# Reading a nanobody interface with a probable 6-oxopurine nucleoside phosphorylase

The target is a probable 6-oxopurine nucleoside phosphorylase from bacteria.

Target sequence: MLGLITGSGFYDLPGVTDRRTPVLDTPYGPVELTLGTWNNCPVAFLPRHGSGHSVPPQRINYRANLWALHDVGARAVLATAVSGGINPSYANGTLVLIDQFVDQTSGRADTFFDDEVRHTDMTEPYDPDLRGILRHVADEEGLAVVDGGTYVCANGPRFETPAEIRMYAGFGGDLVGMTGYPEVALARELALPYASVGVVSNPAAGLGDVELTLDEIWQVLAIAADPVARLLGGAATVLGARWVQG

Starting nanobody, numbered sequentially along the chain: EVQLLESGGGEVQPGGSLRLSCAASGFTLSDNLNSWYRQAPGKQREWVSTIFPSGKTRYAESVKGRFTISRDNAKNTLYLQMSSLRAEDTAVYYCATLDAEIVLRDNDWAFYWGQGTLVTVKP

Computed backbone of the complex, before any changes:
Amino acid sequence: MLGLITGSGFYDLPGVTDRRTPVLDTPYGPVELTLGTWNNCPVAFLPRHGSGHSVPPQRINYRANLWALHDVGARAVLATAVSGGINPSYANGTLVLIDQFVDQTSGRADTFFDDEVRHTDMTEPYDPDLRGILRHVADEEGLAVVDGGTYVCANGPRFETPAEIRMYAGFGGDLVGMTGYPEVALARELALPYASVGVVSNPAAGLGDVELTLDEIWQVLAIAADPVARLLGGAATVLGARWVQG
Amino acid sequence: EVQLLESGGGEVQPGGSLRLSCAASGFTLSDNLNSWYRQAPGKQREWVSTIFPSGKTRYAESVKGRFTISRDNAKNTLYLQMSSLRAEDTAVYYCATLDAEIVLRDNDWAFYWGQGTLVTVKP
């Protein structure tokens, strides 16, 4: 089973068959999943912000989400990360196969290991095999992707200051969002391969020549939705075929 | 529960017209970015048109001057008026919406799709 942490609607709904929407109980709270088959691959879609999209990034129950995907038998997780561009080569609409993160959040429950001592290896937090699959799918689909990039996770809900963005650039940040941490770290704690497609919607604070209007940001994201769905769907095809063979 | 339901598809002669409708429930269309997409047989899905919360519209070059997107806020319904239809316009048409409030608040996507309605332009 492939876990998918995205918003609803990044994929062709007629292409997902046998859909059902259970609510799973986890030690960390309930989670609603959409289970189905996509490109002959069993999938579990997880709306990161919950039903009704009412949960802001700093209040998402990341532990419940990753636990639920693990509990339903996910063997890999693919996620999306809407981001501001820090790296000056990242035009609006750039897709990034993220390979590193820097945590700039505060107060998020970010470990399953509160009651025992475990030190999880974070050298390659985004799985190289999953990133390789996404790169291969991008090539087959004729989609441009940037292979590798450092994702800075800000706490939110406020946007970052230009001074904060200069600091992030100074320690090698390429893009900034609010939802990628602790998701990636929790997946690693569960030994669950995880990869994320960063989607650059706009320049990060203070970096654009002219601030984009809200309409322009929304149009960038609306146009990017189908390419991202093609990446995730193509990955489901590859993983589904691989997992049928054993 | 957010739902989008397309209707108004069917067969039409070249040069003919159709109006597609997308009834929304569970949210307010005028607070969101609303779009039409289409997928021809054996082709990738492509963007057709967008109407913004402000009422501003944008169109793909292939449909400019022939298609008009509009929204009836009282009925919470999105429309695509198609005219001067050509064989290459044959596709399943999908309405979609991006929740503008969630993009502003959460720096993330909430993007919803309808199930589609088939438009066939006879050769």
């Amino acid at each position: 089973m492939l876990g998918l942490i995205t918003g609803s609607g990044f994929y062709d709904l007629p292409g997902v068959t046998d859909r059902r929407t259970p609510v799973l109980d986890t030690p960390y709270g309930p989670v609603e999943l959409t289970l189905g088959t996509w490109n002959n691959c069993p999938v579990a879609f997880l709306p990161r912000h919950g039903s009704g999209h009412s949960v802001p990034p700093q209040r998402i129950n990341y532990r419940a989400n990753l636990w639920a995907l693990h509990d339903v038998g996910a063997r890999a997780v693919l996620a999306t990360a809407v981001s501001g561009g820090i790296n000056p080569s990242y035009a609006n609409g750039t897709l990034v196969l993220i390979d590193q993160f820097v945590d700039q959040t505060s107060g998020r429950a970010d470990t399953f290991f509160d009651d025992e001592v475990r030190h999880t290896d974070m050298t390659e937090p985004y799985d190289p095999d999953l990133r390789g699959i996404l790169r291969h799918v991008a090539d087959e689909e004729g989609l441009a992707v940037v292979d590798g990039g450092t994702y800075v996770c800000a706490n939110g809900p406020r946007f970052e200051t230009p001074a904060e963005i200069r600091m992030y650039a100074g320690f090698g940040g390429d893009l900034v969002g609010m939802t990628g941490y602790p998701e990636v770290a929790l997946a690693r704690e569960l030994a669950l391969p995880y990869a994320s497609v960063g989607v650059v919607s706009n320049p990060a604070a203070g970096l654009g020549d002219v601030e984009l209007t809200l309409d322009e940001i929304w149009q960038v994201l609306a146009i990017a939705a189908d390419p991202v769905a093609r990446l995730l769907g193509g990955a489901a095809t590859v993983l589904g075929a691989r997992w049928v063979q054993g | 529960e957010v739902q989008l339901l397309e209707s108004g598809g069917g067969e039409v002669q070249p040069g003919g017209s159709l109006r597609l409708s997308c009834a929304a429930s569970g949210f307010t269309l005028s607070d969101n970015l609303n779009s039409w997409y289409r997928q021809a047989p054996g082709k990738q899905r492509e963007w057709v048109s967008t109407i913004f919360p402000s009422g501003k519209t944008r169109y793909a070059e292939s449909v400019k001057g022939r298609f008009t997107i509009s929204r009836d806020n009282a009925k919470n319904t999105l429309y695509l008026q198609m005219s001067s239809l050509r064989a290459e316009d044959t596709a399943v048409y999908y309405c979609a919406t991006l929740d503008a409030e969630i993009v502003l608040r959460d720096n993330d996507w909430a993007f919803y799709w309808g199930q589609g309605t088939l438009v066939t332009v006879k050769p």

All structures and binding effects described here are computed, not measured.

## D108F

What happens when phenylalanine replaces an aspartate in the binder's CDR3 loop? Predicted binding is weaker. D108 forms a salt bridge with the target's R48 and a hydrogen bond with its H49. Phenylalanine can supply neither, and the mutant cannot be placed reliably on the target. This spot probably suits a negatively charged side chain, and D108 stays.

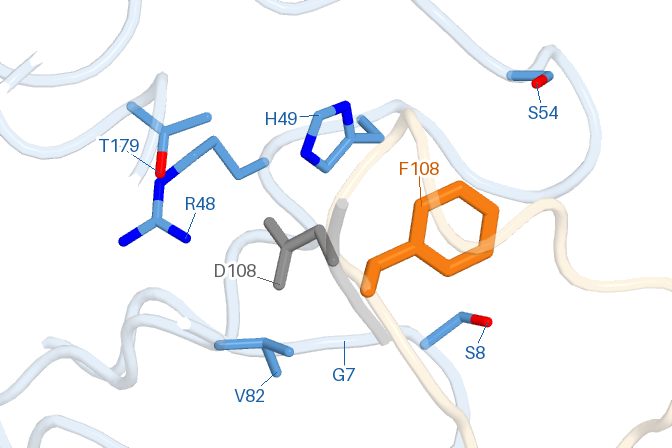
D108F near the target's R48 and H49, with the old side chain in gray, the new one in orange and target residues in blue. These views use one predicted model apiece and draw its polar contacts as dashes; the text counts only contacts that most of the models share.

## W109E

How does glutamate fare in place of the neighboring tryptophan? The change is predicted to destabilize the complex. The binder's W109 sits in a hydrophobic pocket formed by the target's F10, V82, V199, L221, A224, A225 and V228. No dependable binding arrangement emerges for the mutant, plausibly because glutamate both leaves space unfilled and brings a charge into nonpolar surroundings.

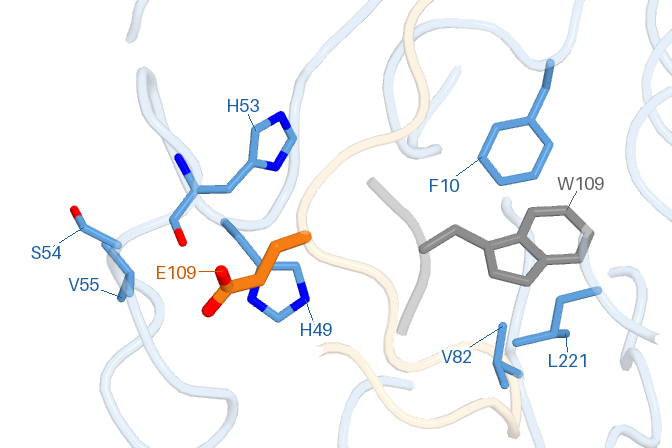
W109E, laid onto the parent's pose, with the target's F10, H49, V82 and L221.

## D106L

What does trading aspartate for leucine do at CDR3 position 106? The modelled interaction gets stronger. D106 rests against the target's H49 and P57 without forming a salt bridge, whereas leucine lies against H49, H53 and P56. A nonpolar side chain may be a better match for these histidine and proline rings. Elsewhere, the binder's A110 shifts from target H53 to S8, and its W113 meets target D226. D106L becomes part of the parent sequence, on which new mutants are built.

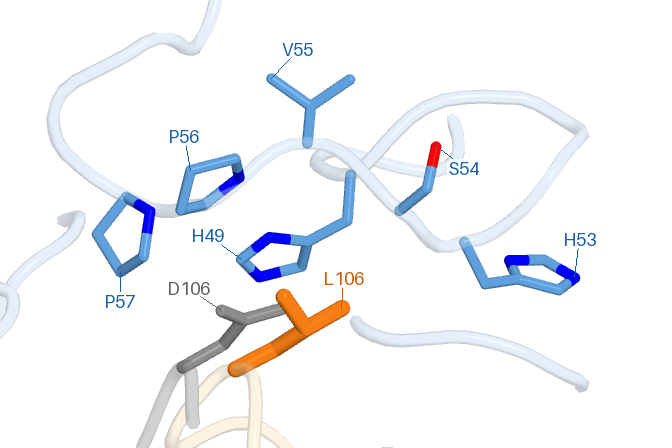
D106L beside the target's H49, H53, P56 and P57.

## W109F

How does a smaller aromatic ring compare with tryptophan at 109? Predicted binding is about the same. Phenylalanine keeps the backbone hydrogen bond to the target's S8 and still touches F10, V82, L221 and A225, though it no longer reaches V199, A224 or V228. It appears to fill enough of the pocket, but the parent sequence keeps W109.

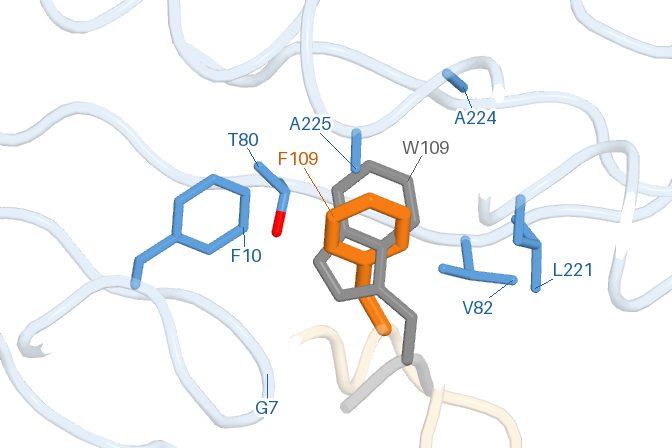
W109F among the target's F10, V82, L221 and A225.

## R58N

What follows when an arginine in CDR2 becomes asparagine? The predicted effect is neutral. R58 forms a salt bridge with the target's E216, while asparagine only grazes Q219. The bridge may contribute little, or its loss may be offset by other shifts, such as a new hydrogen bond from the binder's W109 to the backbone of target L221. R58 is retained.

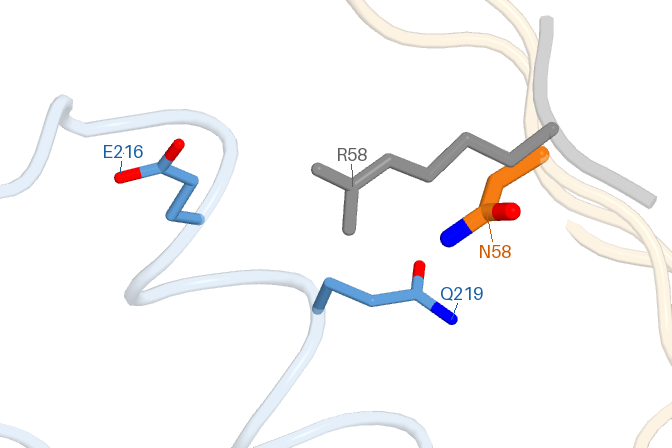
R58N next to the target's E216 and Q219.

## W109L in the D106L background

What if position 109 carries leucine, which is hydrophobic but has no ring? This mutant is predicted to bind more weakly. Its placement on the target is too uncertain for its contacts to be read. Since phenylalanine is tolerated, the pocket around the target's F10 and L221 seems to need a broad, flat side chain as well as a nonpolar one.

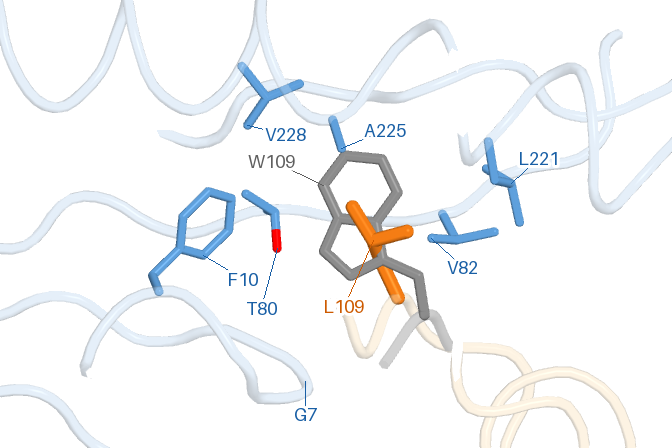
W109L with the target's F10, V82, L221 and V228.

## L106R

How does the complex respond to arginine at CDR3 position 106? The modelled interaction gets weaker. Leucine lies against the target's H49, H53 and P56, but the mutant yields no trustworthy bound structure. A long, positively charged side chain may be hard to accommodate against those rings, and L106 stays.

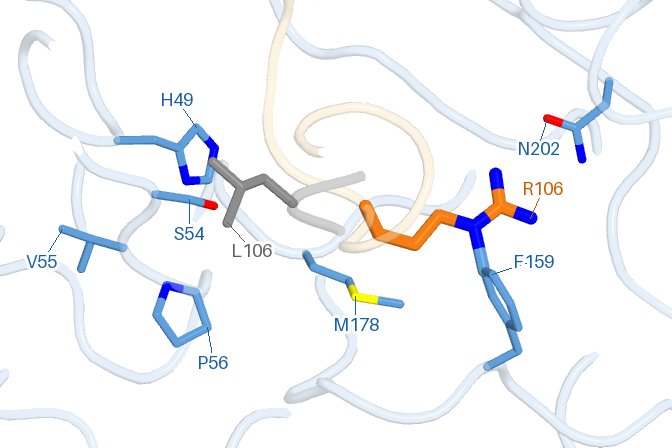
L106R near the target's H49, P56, F159 and M178.

## L33V

What comes of shortening a CDR1 leucine to valine? Predicted binding is much stronger. Both side chains touch W218 on a target helix, so the direct contact does not explain the size of the effect. The differences lie elsewhere: the binder's F52 now also meets W218, its W109 gains a hydrogen bond to target T80, and its F111 backbone pairs with target G9 instead of S8, while a few other contacts lapse. The smaller residue may let the binder settle differently against the helix. L33V joins D106L in the parent sequence.

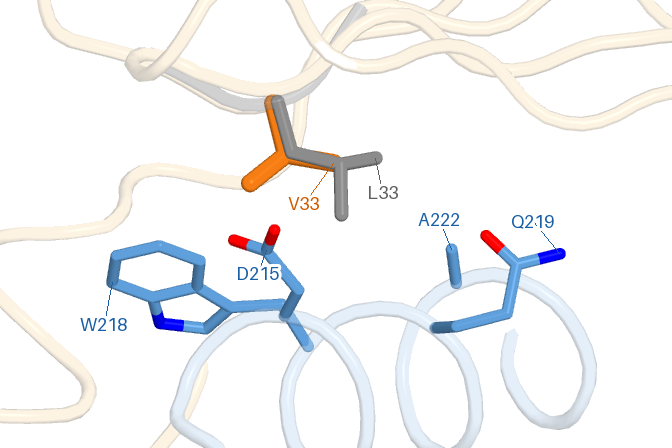
L33V facing the target's D215, W218, Q219 and A222.

## V103M

What does a flexible methionine do in place of valine in CDR3? The predicted effect is negative. V103 touches the target's W218 and L221, whereas methionine, despite its length, keeps only W218. The hydrogen bond from the binder's W109 to target T80 also disappears. Contact with L221 may be part of what this position needs, and the change is set aside.

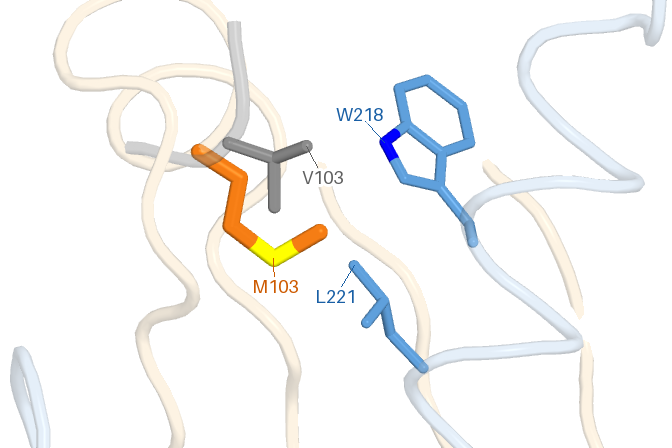
V103M beside the target's W218 and L221.

## L106D

With V33 in place, what happens if position 106 returns to aspartate? The reversal is predicted to destabilize the complex. Leucine lies against the target's H49 and H53, while aspartate touches H49 and P57 and forms a hydrogen bond with H53. That bond may not repay the cost of stripping water from a charged group. Leucine is favored in both backgrounds and is kept.

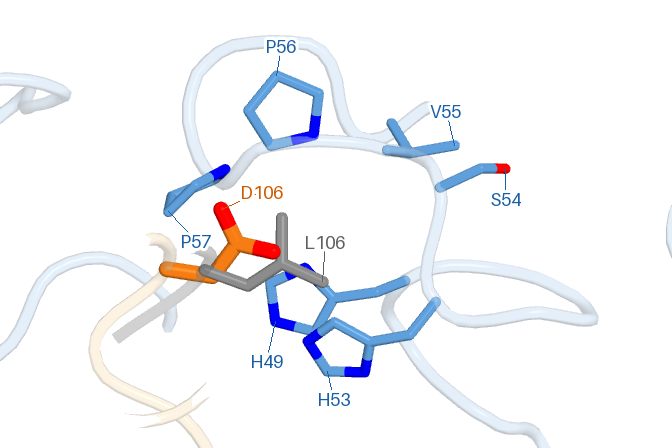
L106D with the target's H49, H53 and P57.

## W109L in the L33V/D106L background

How does leucine at 109 fare now that the parent sequence carries V33? The modelled interaction gets far weaker. The leucine backbone bonds to the target's G7 and S8, but its side chain reaches only L221. The rest of the pocket contacts are lost, along with the hydrogen bond to target T80. Anchoring the backbone apparently cannot make up for an underfilled pocket.

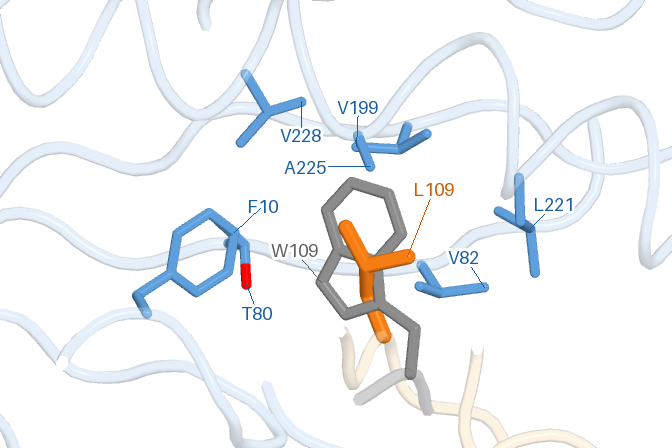
W109L among the target's F10, T80, V82, V199 and L221.

## V103W

What happens when valine 103 gives way to a much larger tryptophan? The mutant is predicted to bind more tightly. Tryptophan gives up valine's contact with the target's W218, but keeps L221 and extends to F159, L214 and I217. Its rigid ring seems to span a hydrophobic patch that methionine does not reach. Target W218 also loses contact with the binder's L104 and gains a hydrogen bond with the backbone of its A100. V103W is carried forward with L33V/D106L.

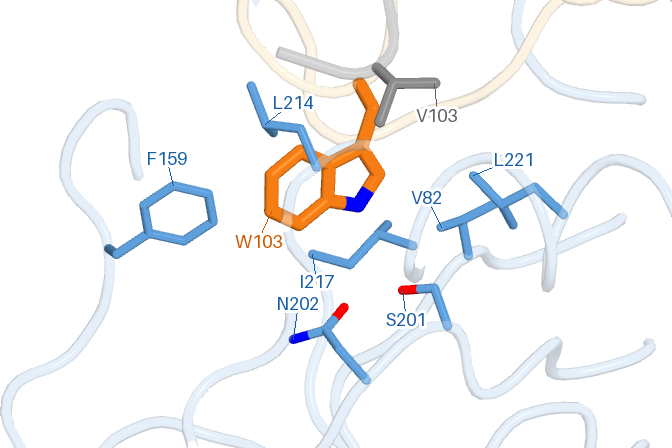
V103W with the target's F159, L214, I217 and L221.

## F111T

What is the effect of threonine in place of phenylalanine late in CDR3? Predicted binding is much weaker. F111 touches the target's F10, A222 and A225, while its backbone bonds to G9 and Y11. Threonine touches only A225 and bonds to S8 instead. The ring probably serves as a bridge between a target loop and a target helix, a gap too wide for a small polar residue.

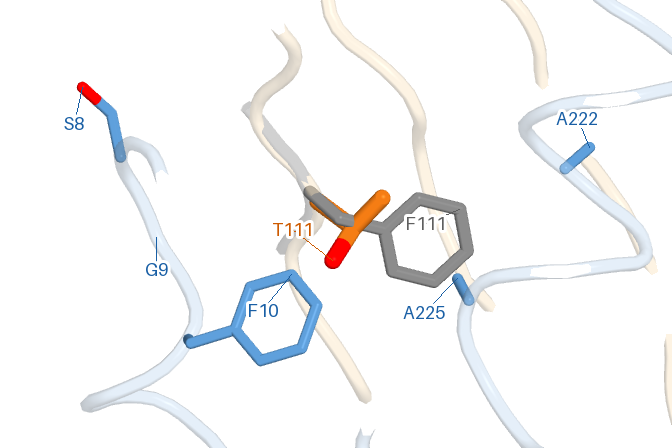
F111T near the target's S8, G9, F10, A222 and A225.

## P53R

How does arginine compare with the proline in CDR2? The modelled interaction is essentially unchanged. Either residue rests against the target's W218, and the only contact added is between the binder's F111 and target L221. Proline's particular shape does not seem essential here, but with no clear gain, the parent sequence keeps it.

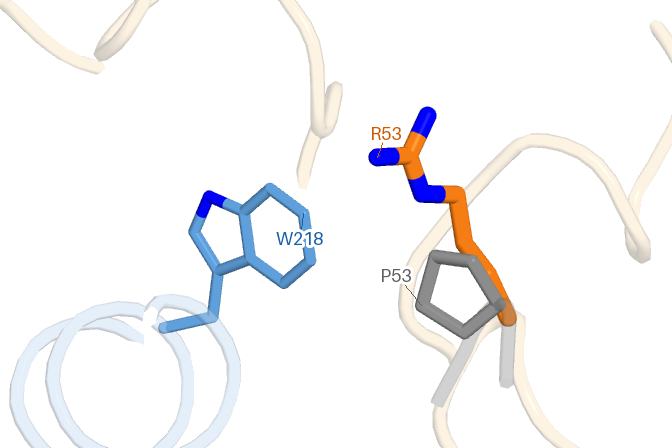
P53R beside the target's W218.

## N107D

What happens when a CDR3 asparagine becomes the similarly shaped aspartate? The predicted effect is strongly negative. Both touch the target's M178, so that contact alone does not explain the result. Placing a negative charge against methionine, right beside the binder's own D108, may be costly. Nearby, the binder's I102 loses target S8, its D108 loses target G7, and its F111 backbone switches from target G9 to S8.

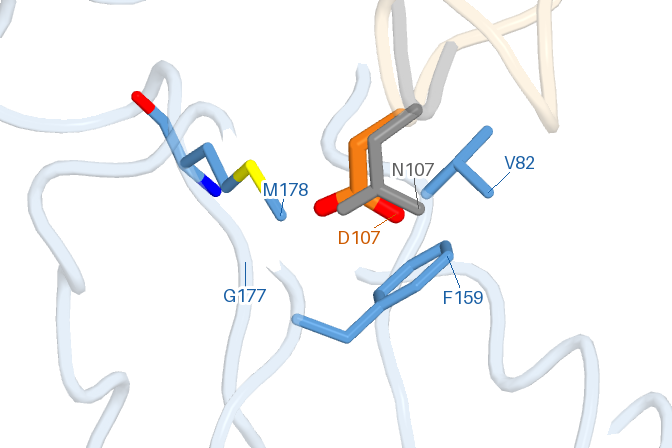
N107D with the target's V82, F159, G177 and M178.

## P53W

And what does tryptophan do at CDR2 position 53? It is predicted to destabilize the complex greatly. Like proline and arginine, it touches the target's W218, but the hydrogen bond between W218 and the binder's A100 backbone is lost, as are contacts from binder I102 and D108 to target S8 and G7. Arginine is also large yet tolerated, so the trouble may be rigid bulk that cannot bend out of the way.

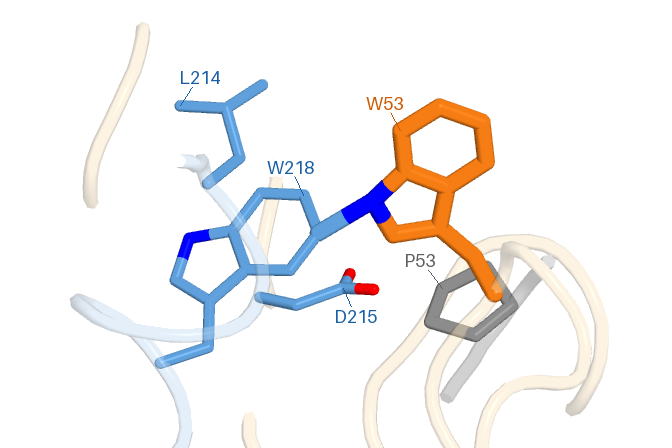
P53W near the target's L214, D215 and W218.

## I102T

What does exchanging isoleucine for threonine do at CDR3 position 102? Predicted binding stays about level, and I102 is retained. Isoleucine touches the target's S8, while threonine makes no lasting contact, suggesting that this side chain contributes little. The binder's D108 again loses target G7, and its F111 backbone again moves from target G9 to S8. Those shifts alone are therefore unlikely to explain the outcome of N107D.

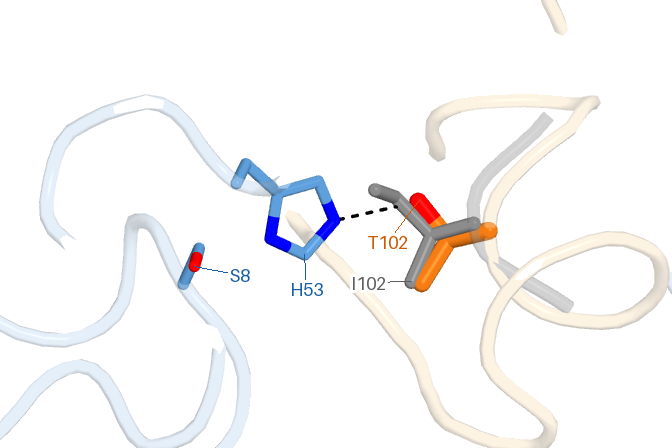
I102T beside the target's S8 and H53.

## L33V/V103W/D106L and what the target favors

The best design overall carries L33V/V103W/D106L. It is predicted to bind much more tightly than the starting nanobody, and its interface is modelled with confidence.

Final sequence: EVQLLESGGGEVQPGGSLRLSCAASGFTLSDNVNSWYRQAPGKQREWVSTIFPSGKTRYAESVKGRFTISRDNAKNTLYLQMSSLRAEDTAVYYCATLDAEIWLRLNDWAFYWGQGTLVTVKP

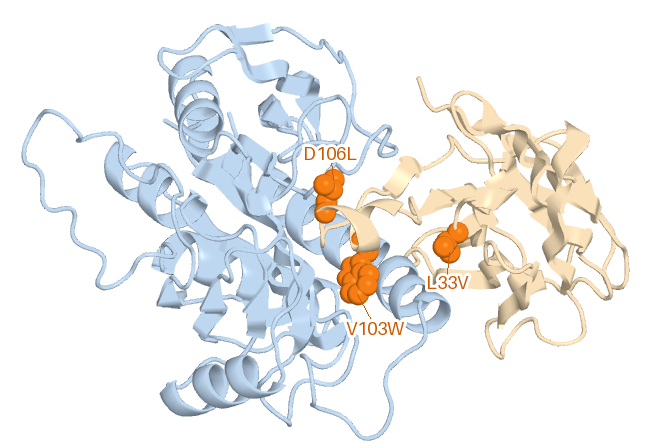
The whole final complex, with the target in pale blue, the binder in pale orange and the side chains of V33, W103 and L106 as orange spheres.

The predictions favor a binder whose CDR3 brings aromatic rings to the target's hydrophobic surfaces. Position 109 needs tryptophan or phenylalanine for the pocket around target F10, V82 and L221. Phenylalanine at 111 links target F10 to A222 and A225, and tryptophan at 103 reaches target F159, L214 and I217. Between these anchors, the preferred residues are leucine at 106 against target H49 and H53, neutral asparagine at 107 beside target M178, and aspartate at 108 paired with target R48.

Around the target's W218, the models prefer a compact valine at binder position 33 and accept proline or arginine at 53. Positions 58 and 102 tolerate the smaller polar residues tried there.

The predictions argue against leucine or glutamate at 109, threonine at 111, methionine at 103 and tryptophan at 53. They also make charge a matter of exact position: avoid either sign at 106 and a negative charge at 107, but keep the aspartate at 108, where the target offers it a partner.